# Side-chain swaps in a minibinder against ribonuclease VapC

The surface covered by the binder on ribonuclease VapC from Methanotrichaceae is mostly helical. It combines a patch of phenylalanine, leucine and isoleucine side chains with a short glycine loop and several charged residues, most of them basic.

Target sequence: MIVLDTSALIDLFRGGEEVKGVIGGDVTTTIINYYEIFVGIRRYRSKTEEKFFRRFFSDIRILDFNLTAAERSSEIMARLMDLGISINAFDILISGIAVASGGETLMTKDRDFLSIAKVTELNIKVY

Starting binder, 87 residues: SERERLIEIVREFLEKLKEGGEEDIERFKELFDEAFDVLVDSPAIDFLALIFFFQGGRALSEAREGNVSEAIQEAKKRVAVALKILS

Co-folded model of the target and the binder:
């Protein structure tokens, strides 16, 4: 199962070549990524982009933030704090959701996830 | 069939892009929106085809003075890929 981060979702729809190679597989995203996409849609008021993402999100699984995800996120956060590493809280929640849901790979353009890779079993593919 | 309907919609849009020029950019945006509304709601559309078609429309919407011809060429390229996937 491949989890697409917000940067990969945006890249997919702006002509990114790397992420299109994975669309034929088991592709998901998280409720946090959904939120981030729709913040952008609301801010820029793109009706066509909204229709596209509503269709896209209706056809893939949106991984929820549940109790198990909260537990995994807290473990990740604590490990990063022990290493003195400061990371965006949403990136930690996204990672915790991915781990809790059995995600194998997180696909992102955000290099901050390389620090998260140090403290989790999640395969983080930065491209 | 529904798939044949989608193929014809995409083919017709591509032909209009090929026939027109920079002066048609606003008309192309309108035609894109009309076609996209049909494609996005259809259960017969391939995900990749929808993505490439959408990318064509974004190239048109991001066109500015000085790059309209380039935007139309990019739209043709992306829409042609969408058509290949559907066919």
């Amino acid at each position: 199962m491949i989890v697409l981060d917000t940067s990969a979702l945006i890249d997919l729809f702006r002509g990114g070549e790397e992420v299109k190679g994975v669309i034929g597989g088991d592709v998901t995203t998280t409720i946090i990524n959904y939120y981030e996409i729709f913040v952008g849609i609301r801010r820029y008021r793109s009706k066509t982009e909204e229709k596209f993402f509503r269709r896209f999100f209706s056809d893939i699984r949106i991984l929820d933030f549940n109790l198990t995800a909260a537990e995994r996120s807290s473990e990740i956060m604590a490990r990063l704090m022990d290493l003195g590493i400061s990371i965006n809280a949403f990136d930690i929640l996204i990672s915790g959701i991915a781990v809790a849901s059995g995600g194998e790979t997180l696909m992102t353009k955000d290099r901050d996830f390389l620090s998260i890779a140090k403290v989790t079993e999640l395969n983080i593919k930065v491209y | 069939s529904e798939r044949e309907r989608l193929i014809e919609i995409v083919r017709e849009f591509l032909e209009k892009l090929k026939e027109g020029g920079e002066e048609d950019i606003e008309r192309f945006k309108e035609l894109f929106d009309e076609a996209f509304d049909v494609l996005v709601d259809s259960p017969a559309i391939d995900f990749l085809a929808l993505i490439f078609f959408f990318q064509g429309g974004r190239a048109l919407s991001e066109a500015r003075e000085g790059n309209v011809s380039e935007a139309i060429q990019e739209a043709k390229k992306r829409v042609a890929v969408a058509l290949k996937i559907l066919s």

All structures and effects here are computed rather than measured, with each outcome drawn from a comparison of predicted interfaces. Each trial makes its swaps in the parent sequence, the best design so far. At first this is the starting binder, which has no reliably predicted position on the target.

1. Swapping Phe32 to Met, Phe47 to Glu and Leu50 to Gly gives a predicted loss. The binder gives up hydrophobic bulk in helices 2 and 3, but neither version docks reliably, so contacts cannot explain the result.

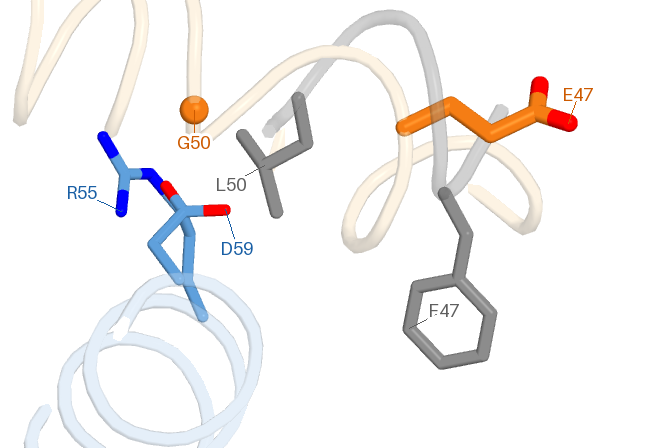
Phe47 to Glu and Leu50 to Gly near target Arg55 and Asp59, with the old binder laid onto the new pose, old side chains gray, new ones orange and target residues blue. Here and below, any dashes link polar atoms that lie close in one sampled model; a bond that most other predictions lack is treated as absent in the text.

2. Asp33 to Thr with Val40 to Met is predicted to be harmful. Helix 2 loses a charge and gains a longer, flexible side chain, and the binder's placement remains uncertain.

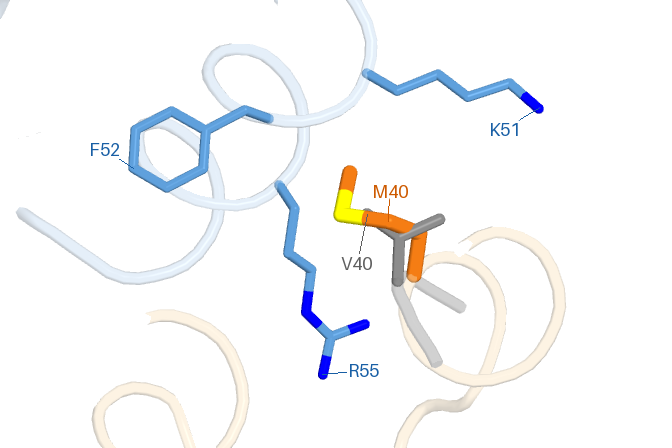
Val40 to Met, with target Lys51, Phe52 and Arg55.

3. For Asp33 to Thr, Ile45 to Gln and Gln55 to Phe, the predicted effect is negative. The swaps span helix 2, the following loop and helix 3, with no dependable interface to interpret.

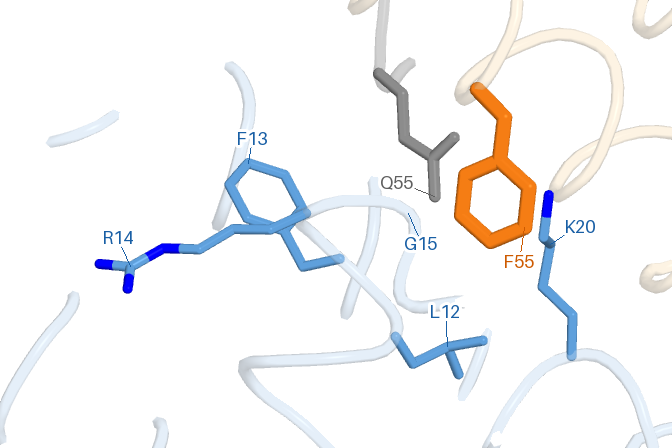
Gln55 to Phe, with target Leu12 through Gly15 and Lys20.

4. Leu50 to Tyr and Gln55 to His are together predicted to weaken binding. Both put polar rings on helix 3, and the binder still has no settled position.

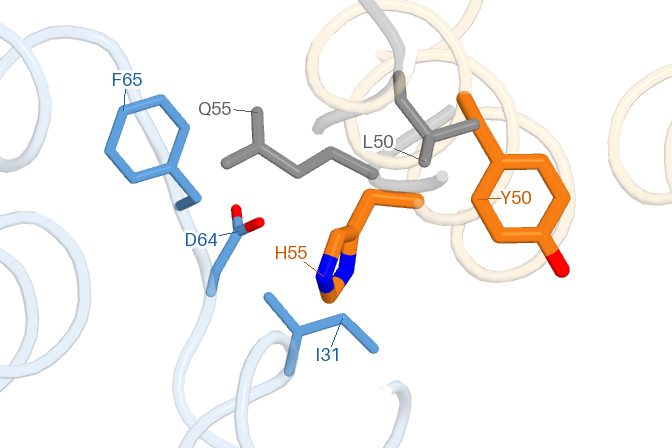
Gln55 to His and Leu50 to Tyr near target Ile31, Asp64 and Phe65, with the old binder superimposed on the new pose.

5. Phe54 to Leu with Gln55 to Val brings a predicted loss. Valine is a poorer helix former than glutamine, but the docking is too uncertain to establish a cause.

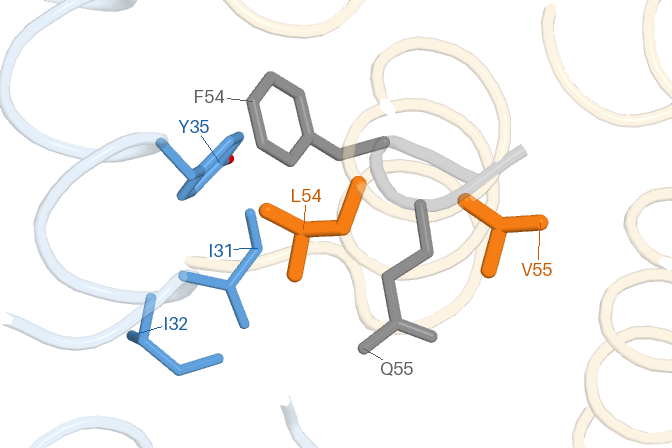
Phe54 to Leu and Gln55 to Val near target Ile31, Ile32 and Tyr35, with the old binder overlaid on the new pose.

6. Changing Asp33 to Leu and Ser42 to Thr is predicted to be harmful. These swaps, in helix 2 and the next loop, again yield no trustworthy contacts. The starting binder remains the parent sequence.

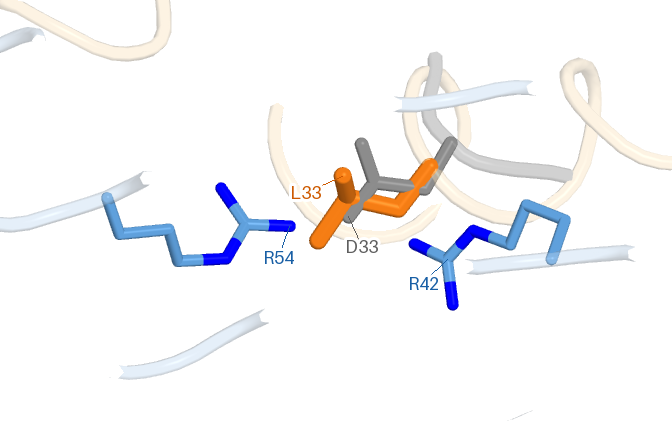
Asp33 to Leu near target Arg42 and Arg54, with the old binder laid onto the new pose.

7. Phe47 to Leu and Val81 to Glu produce a large predicted gain. The binder now adopts a well-defined pose. Leu47 in helix 3 rests against target Phe56 and Asp59, while Glu81 in helix 4 forms a salt bridge with target Lys20. Leucine may fit where the ring is too bulky, and glutamate supplies a charge that valine lacks, but their contributions cannot be separated. Both enter the parent sequence.

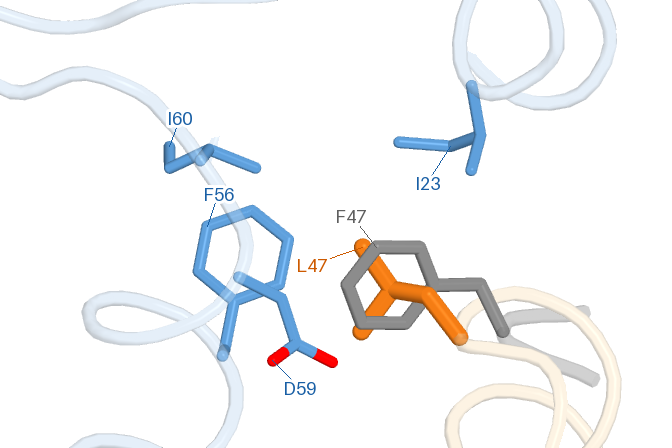
Phe47 to Leu, with target Ile23, Phe56, Asp59 and Ile60.

8. Asp41 to Glu, Phe52 to Ser and Arg58 to Tyr are predicted to strengthen binding greatly. On helix 3, the old Arg58 pairs with target Glu49 but also lies against the positive target Arg14. Tyrosine gives up that salt bridge and packs against target Phe13 and Arg14, presumably relieving repulsion. Binder Ser52 replaces packing against target Lys20 with a hydrogen bond, while residue 41 in helix 2 only grazes target Arg55 in either form. Nearby, binder Leu47 reaches target Ile23, and binder Leu48 and Ile51 meet target Lys20, although binder Leu50 and Phe54 lose some packing. All three swaps carry forward and share the credit.

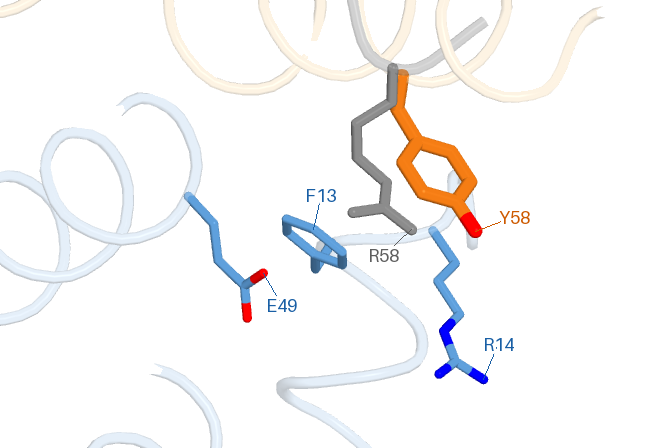
Arg58 to Tyr, with target Phe13, Arg14 and Glu49.

9. Val40 to Asp, Ile45 to His and Phe54 to Gln are predicted to destabilize the complex severely. Asp40 keeps the backbone hydrogen bond to target Arg55 but stops packing against it, and Gln54 no longer reaches target Thr48. In the loop, His45 trades a backbone hydrogen bond to target Arg55 for a hydrogen bond to target Asp59. Replacing so much nonpolar surface with polar groups is a plausible cause.

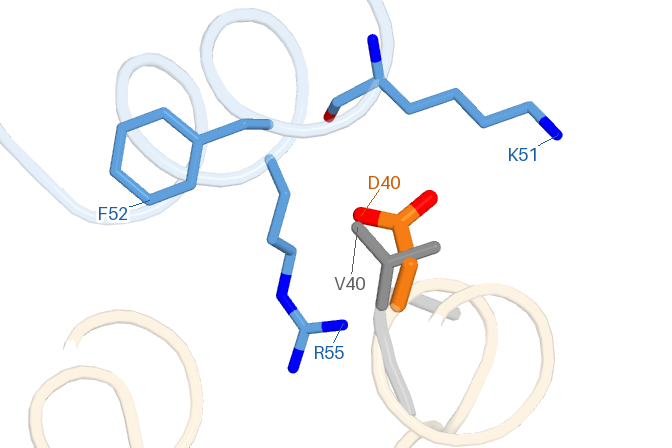
Val40 to Asp, with target Lys51, Phe52 and Arg55.

10. The predicted effect of Phe54 to Gly, Tyr58 to Phe and Arg78 to Tyr is negative. Gly54 loses the packing against target Thr48 and Phe52, only brushes target Phe13, and may loosen helix 3. In helix 4, Tyr78 retains the hydrogen bond to the backbone of target Gly15 but forfeits the salt bridge to target Glu17. Phe58 keeps tyrosine's contacts, making it the least likely culprit.

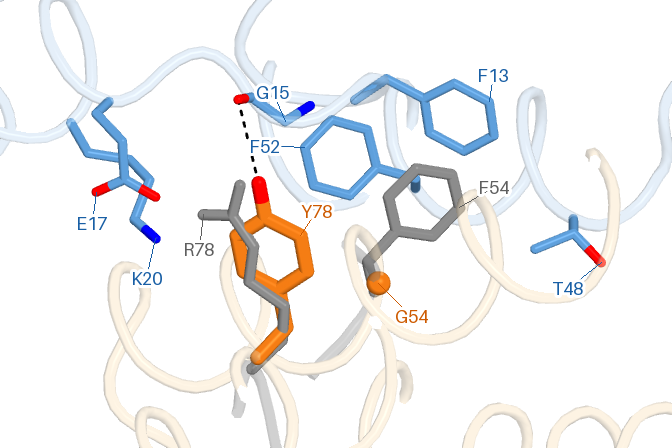
Arg78 to Tyr and Phe54 to Gly, with target Phe13, Gly15, Glu17, Lys20, Thr48 and Phe52.

11. Glu41 to Ser, Ser42 to Arg and Tyr58 to Ile give a large predicted loss. Ile58 still meets target Phe13 but misses target Arg14, perhaps because it lacks the reach of a ring. Contacts at binder positions 41 and 42 are unchanged, though removing an acid and adding a base beside target Arg55 could also cost something.

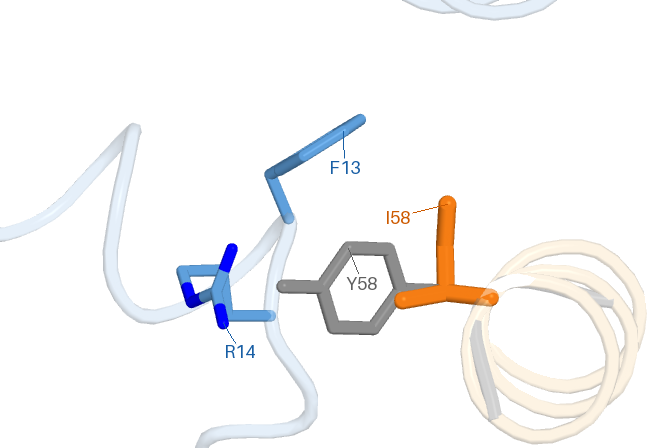
Tyr58 to Ile, with target Phe13 and Arg14.

12. Asp37 to Ser, Phe54 to Ala and Arg78 to Lys are predicted to be helpful. In helix 2, Ser37 hydrogen-bonds to target Lys51 in place of a salt bridge. Ala54 touches target Phe52 but no longer Phe13 or Thr48. Lys78 preserves arginine's links to the target's Gly15 backbone and Glu17, with less packing. Contacts are mostly lost, so they do not explain the gain. The three swaps join the parent sequence.

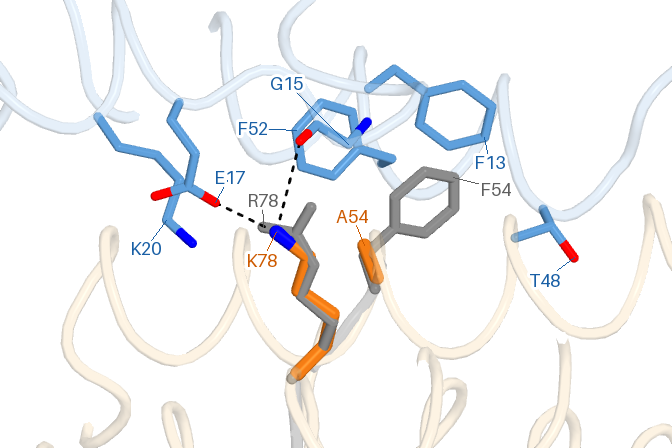
Arg78 to Lys and Phe54 to Ala, with target Phe13, Gly15, Glu17, Lys20, Thr48 and Phe52.

13. Leu47 to His, Ile51 to Phe and Glu81 to Ile are predicted to weaken binding sharply. The binder can no longer be placed with confidence. In the parent sequence, Ile51 of helix 3 nestles among target Leu12, Lys20, Ile23, Phe52 and Phe56, with binder Leu47 alongside. Rings may crowd this patch, and Ile81 cannot form the salt bridge to target Lys20.

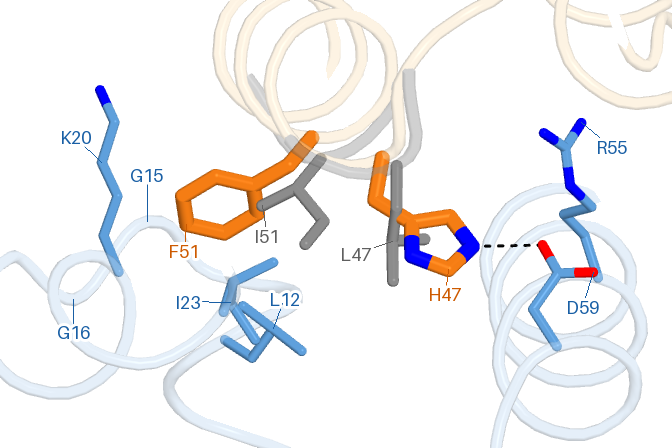
Ile51 to Phe and Leu47 to His, with target residues including Leu12, Lys20, Ile23, Arg55 and Asp59.

14. Ile51 to Val with Lys76 to Ile is predicted to be harmless, with no clear change either way. Valine loses touch with target Ile23 but keeps isoleucine's other partners, suggesting that a slightly smaller branched side chain suffices. Position 76 in helix 4 makes no lasting target contact in either form. The parent sequence stays as it is.

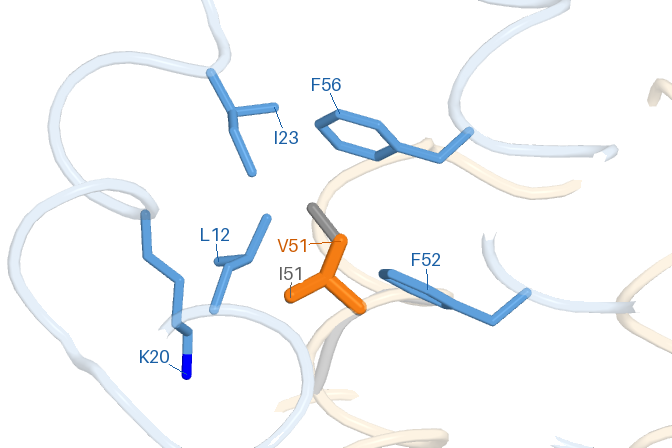
Ile51 to Val, with target Leu12, Lys20, Ile23, Phe52 and Phe56.

15. Leu47 to Met, Ala54 to Leu and Tyr58 to Asn result in a predicted loss. Met47 keeps leucine's partners, and Leu54 adds packing against target Phe13. Asn58 hydrogen-bonds to that residue's backbone but, like isoleucine earlier, leaves target Arg14. Binder Leu50, Ile51 and Gln55 also lose packing against target Arg55, Phe56 and Lys20, respectively, which suggests that helix 3 sits less snugly.

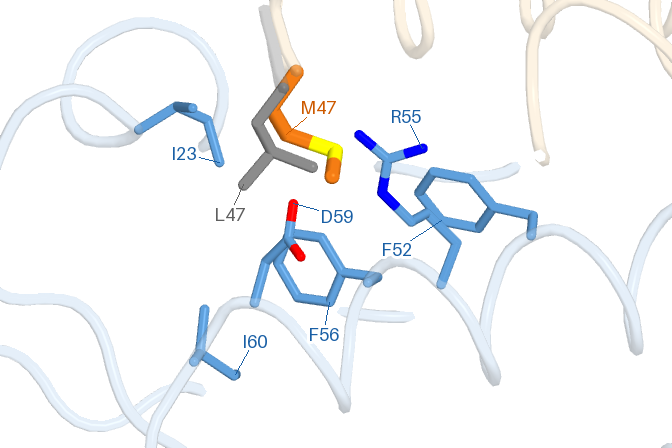
Leu47 to Met, with target Ile23, Phe52, Arg55, Phe56, Asp59 and Ile60.

16. For Asp33 to Thr, Leu47 to Asn and Gln55 to Trp, the predicted effect is strongly negative. Binder Gln55 hydrogen-bonds to target Lys20 and to the backbone of target Leu12 and Gly16. Tryptophan spreads over the glycine loop but keeps only the Leu12 bond. Asn47 gains a hydrogen bond to target Asp59 while losing target Ile23, and binder Ile51 and Ala54 shed hydrophobic contacts. Position 33 has little contact to lose, so the other swaps probably matter more.

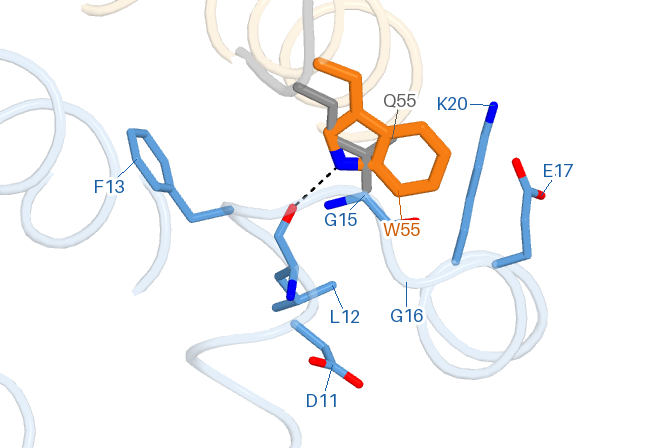
Gln55 to Trp, with target residues including Leu12, Gly15, Gly16, Glu17 and Lys20.

17. Gln55 to Met and Glu81 to Thr are predicted to destabilize the complex markedly. Methionine lies against the target's glycine loop and Lys20 but makes none of glutamine's hydrogen bonds. Thr81 gives up the salt bridge to that lysine, and binder Lys78 loses its bond to target Gly15. Packing alone apparently cannot replace this polar network.

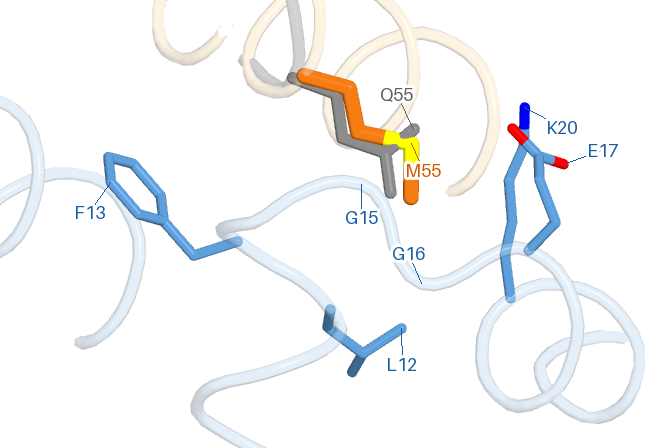
Gln55 to Met, with target Leu12, Phe13, Gly15, Gly16, Glu17 and Lys20.

The best design overall comes from trial 12, with a confidently modelled interface and a large predicted gain over the start. It carries Ser37, Glu41, Leu47, Ser52, Ala54, Tyr58, Lys78 and Glu81.

Final sequence: SERERLIEIVREFLEKLKEGGEEDIERFKELFDEAFSVLVESPAIDLLALISFAQGGYALSEAREGNVSEAIQEAKKKVAEALKILS

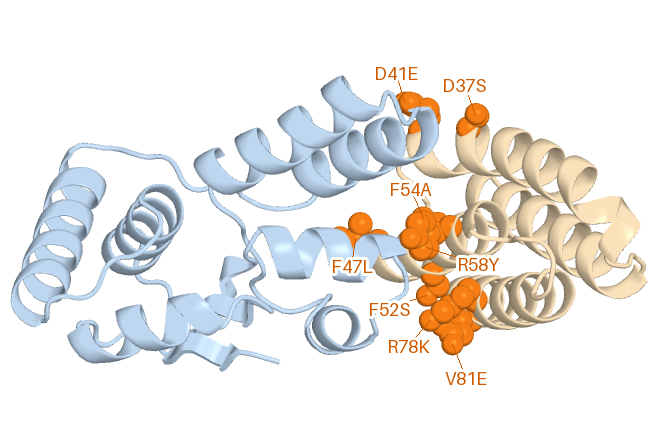
The whole final complex, with the target pale blue, the binder pale orange and side chains that differ from the start as orange spheres.

Against this target, the predictions favor a binder whose helix 3 lays medium-sized aliphatic side chains on the hydrophobic patch: leucine at 47 and isoleucine or valine at 51, supported by Leu48 and Leu50. Alanine suffices at 54, and an aromatic ring at 58 spans target Phe13 and Arg14. From helix 2, Phe32, Phe36 and Val40 supply nonpolar contact with target Thr48, Lys51, Phe52 and Arg55.

Around the target's glycine loop, the predictions favor polar partners. Binder Gln55 bonds to the target backbone, binder Ser52 and Glu81 engage target Lys20, and a basic residue at binder position 78 pairs with target Glu17.

Variants are predicted to fare worse with rings or polar groups at binder position 47, a ring at 51, an acid at 40, glycine at 54, hydrophobic replacements at 55, isoleucine or asparagine at 58, or no acid at 81. Because every trial combines swaps, each of these preferences is an inference.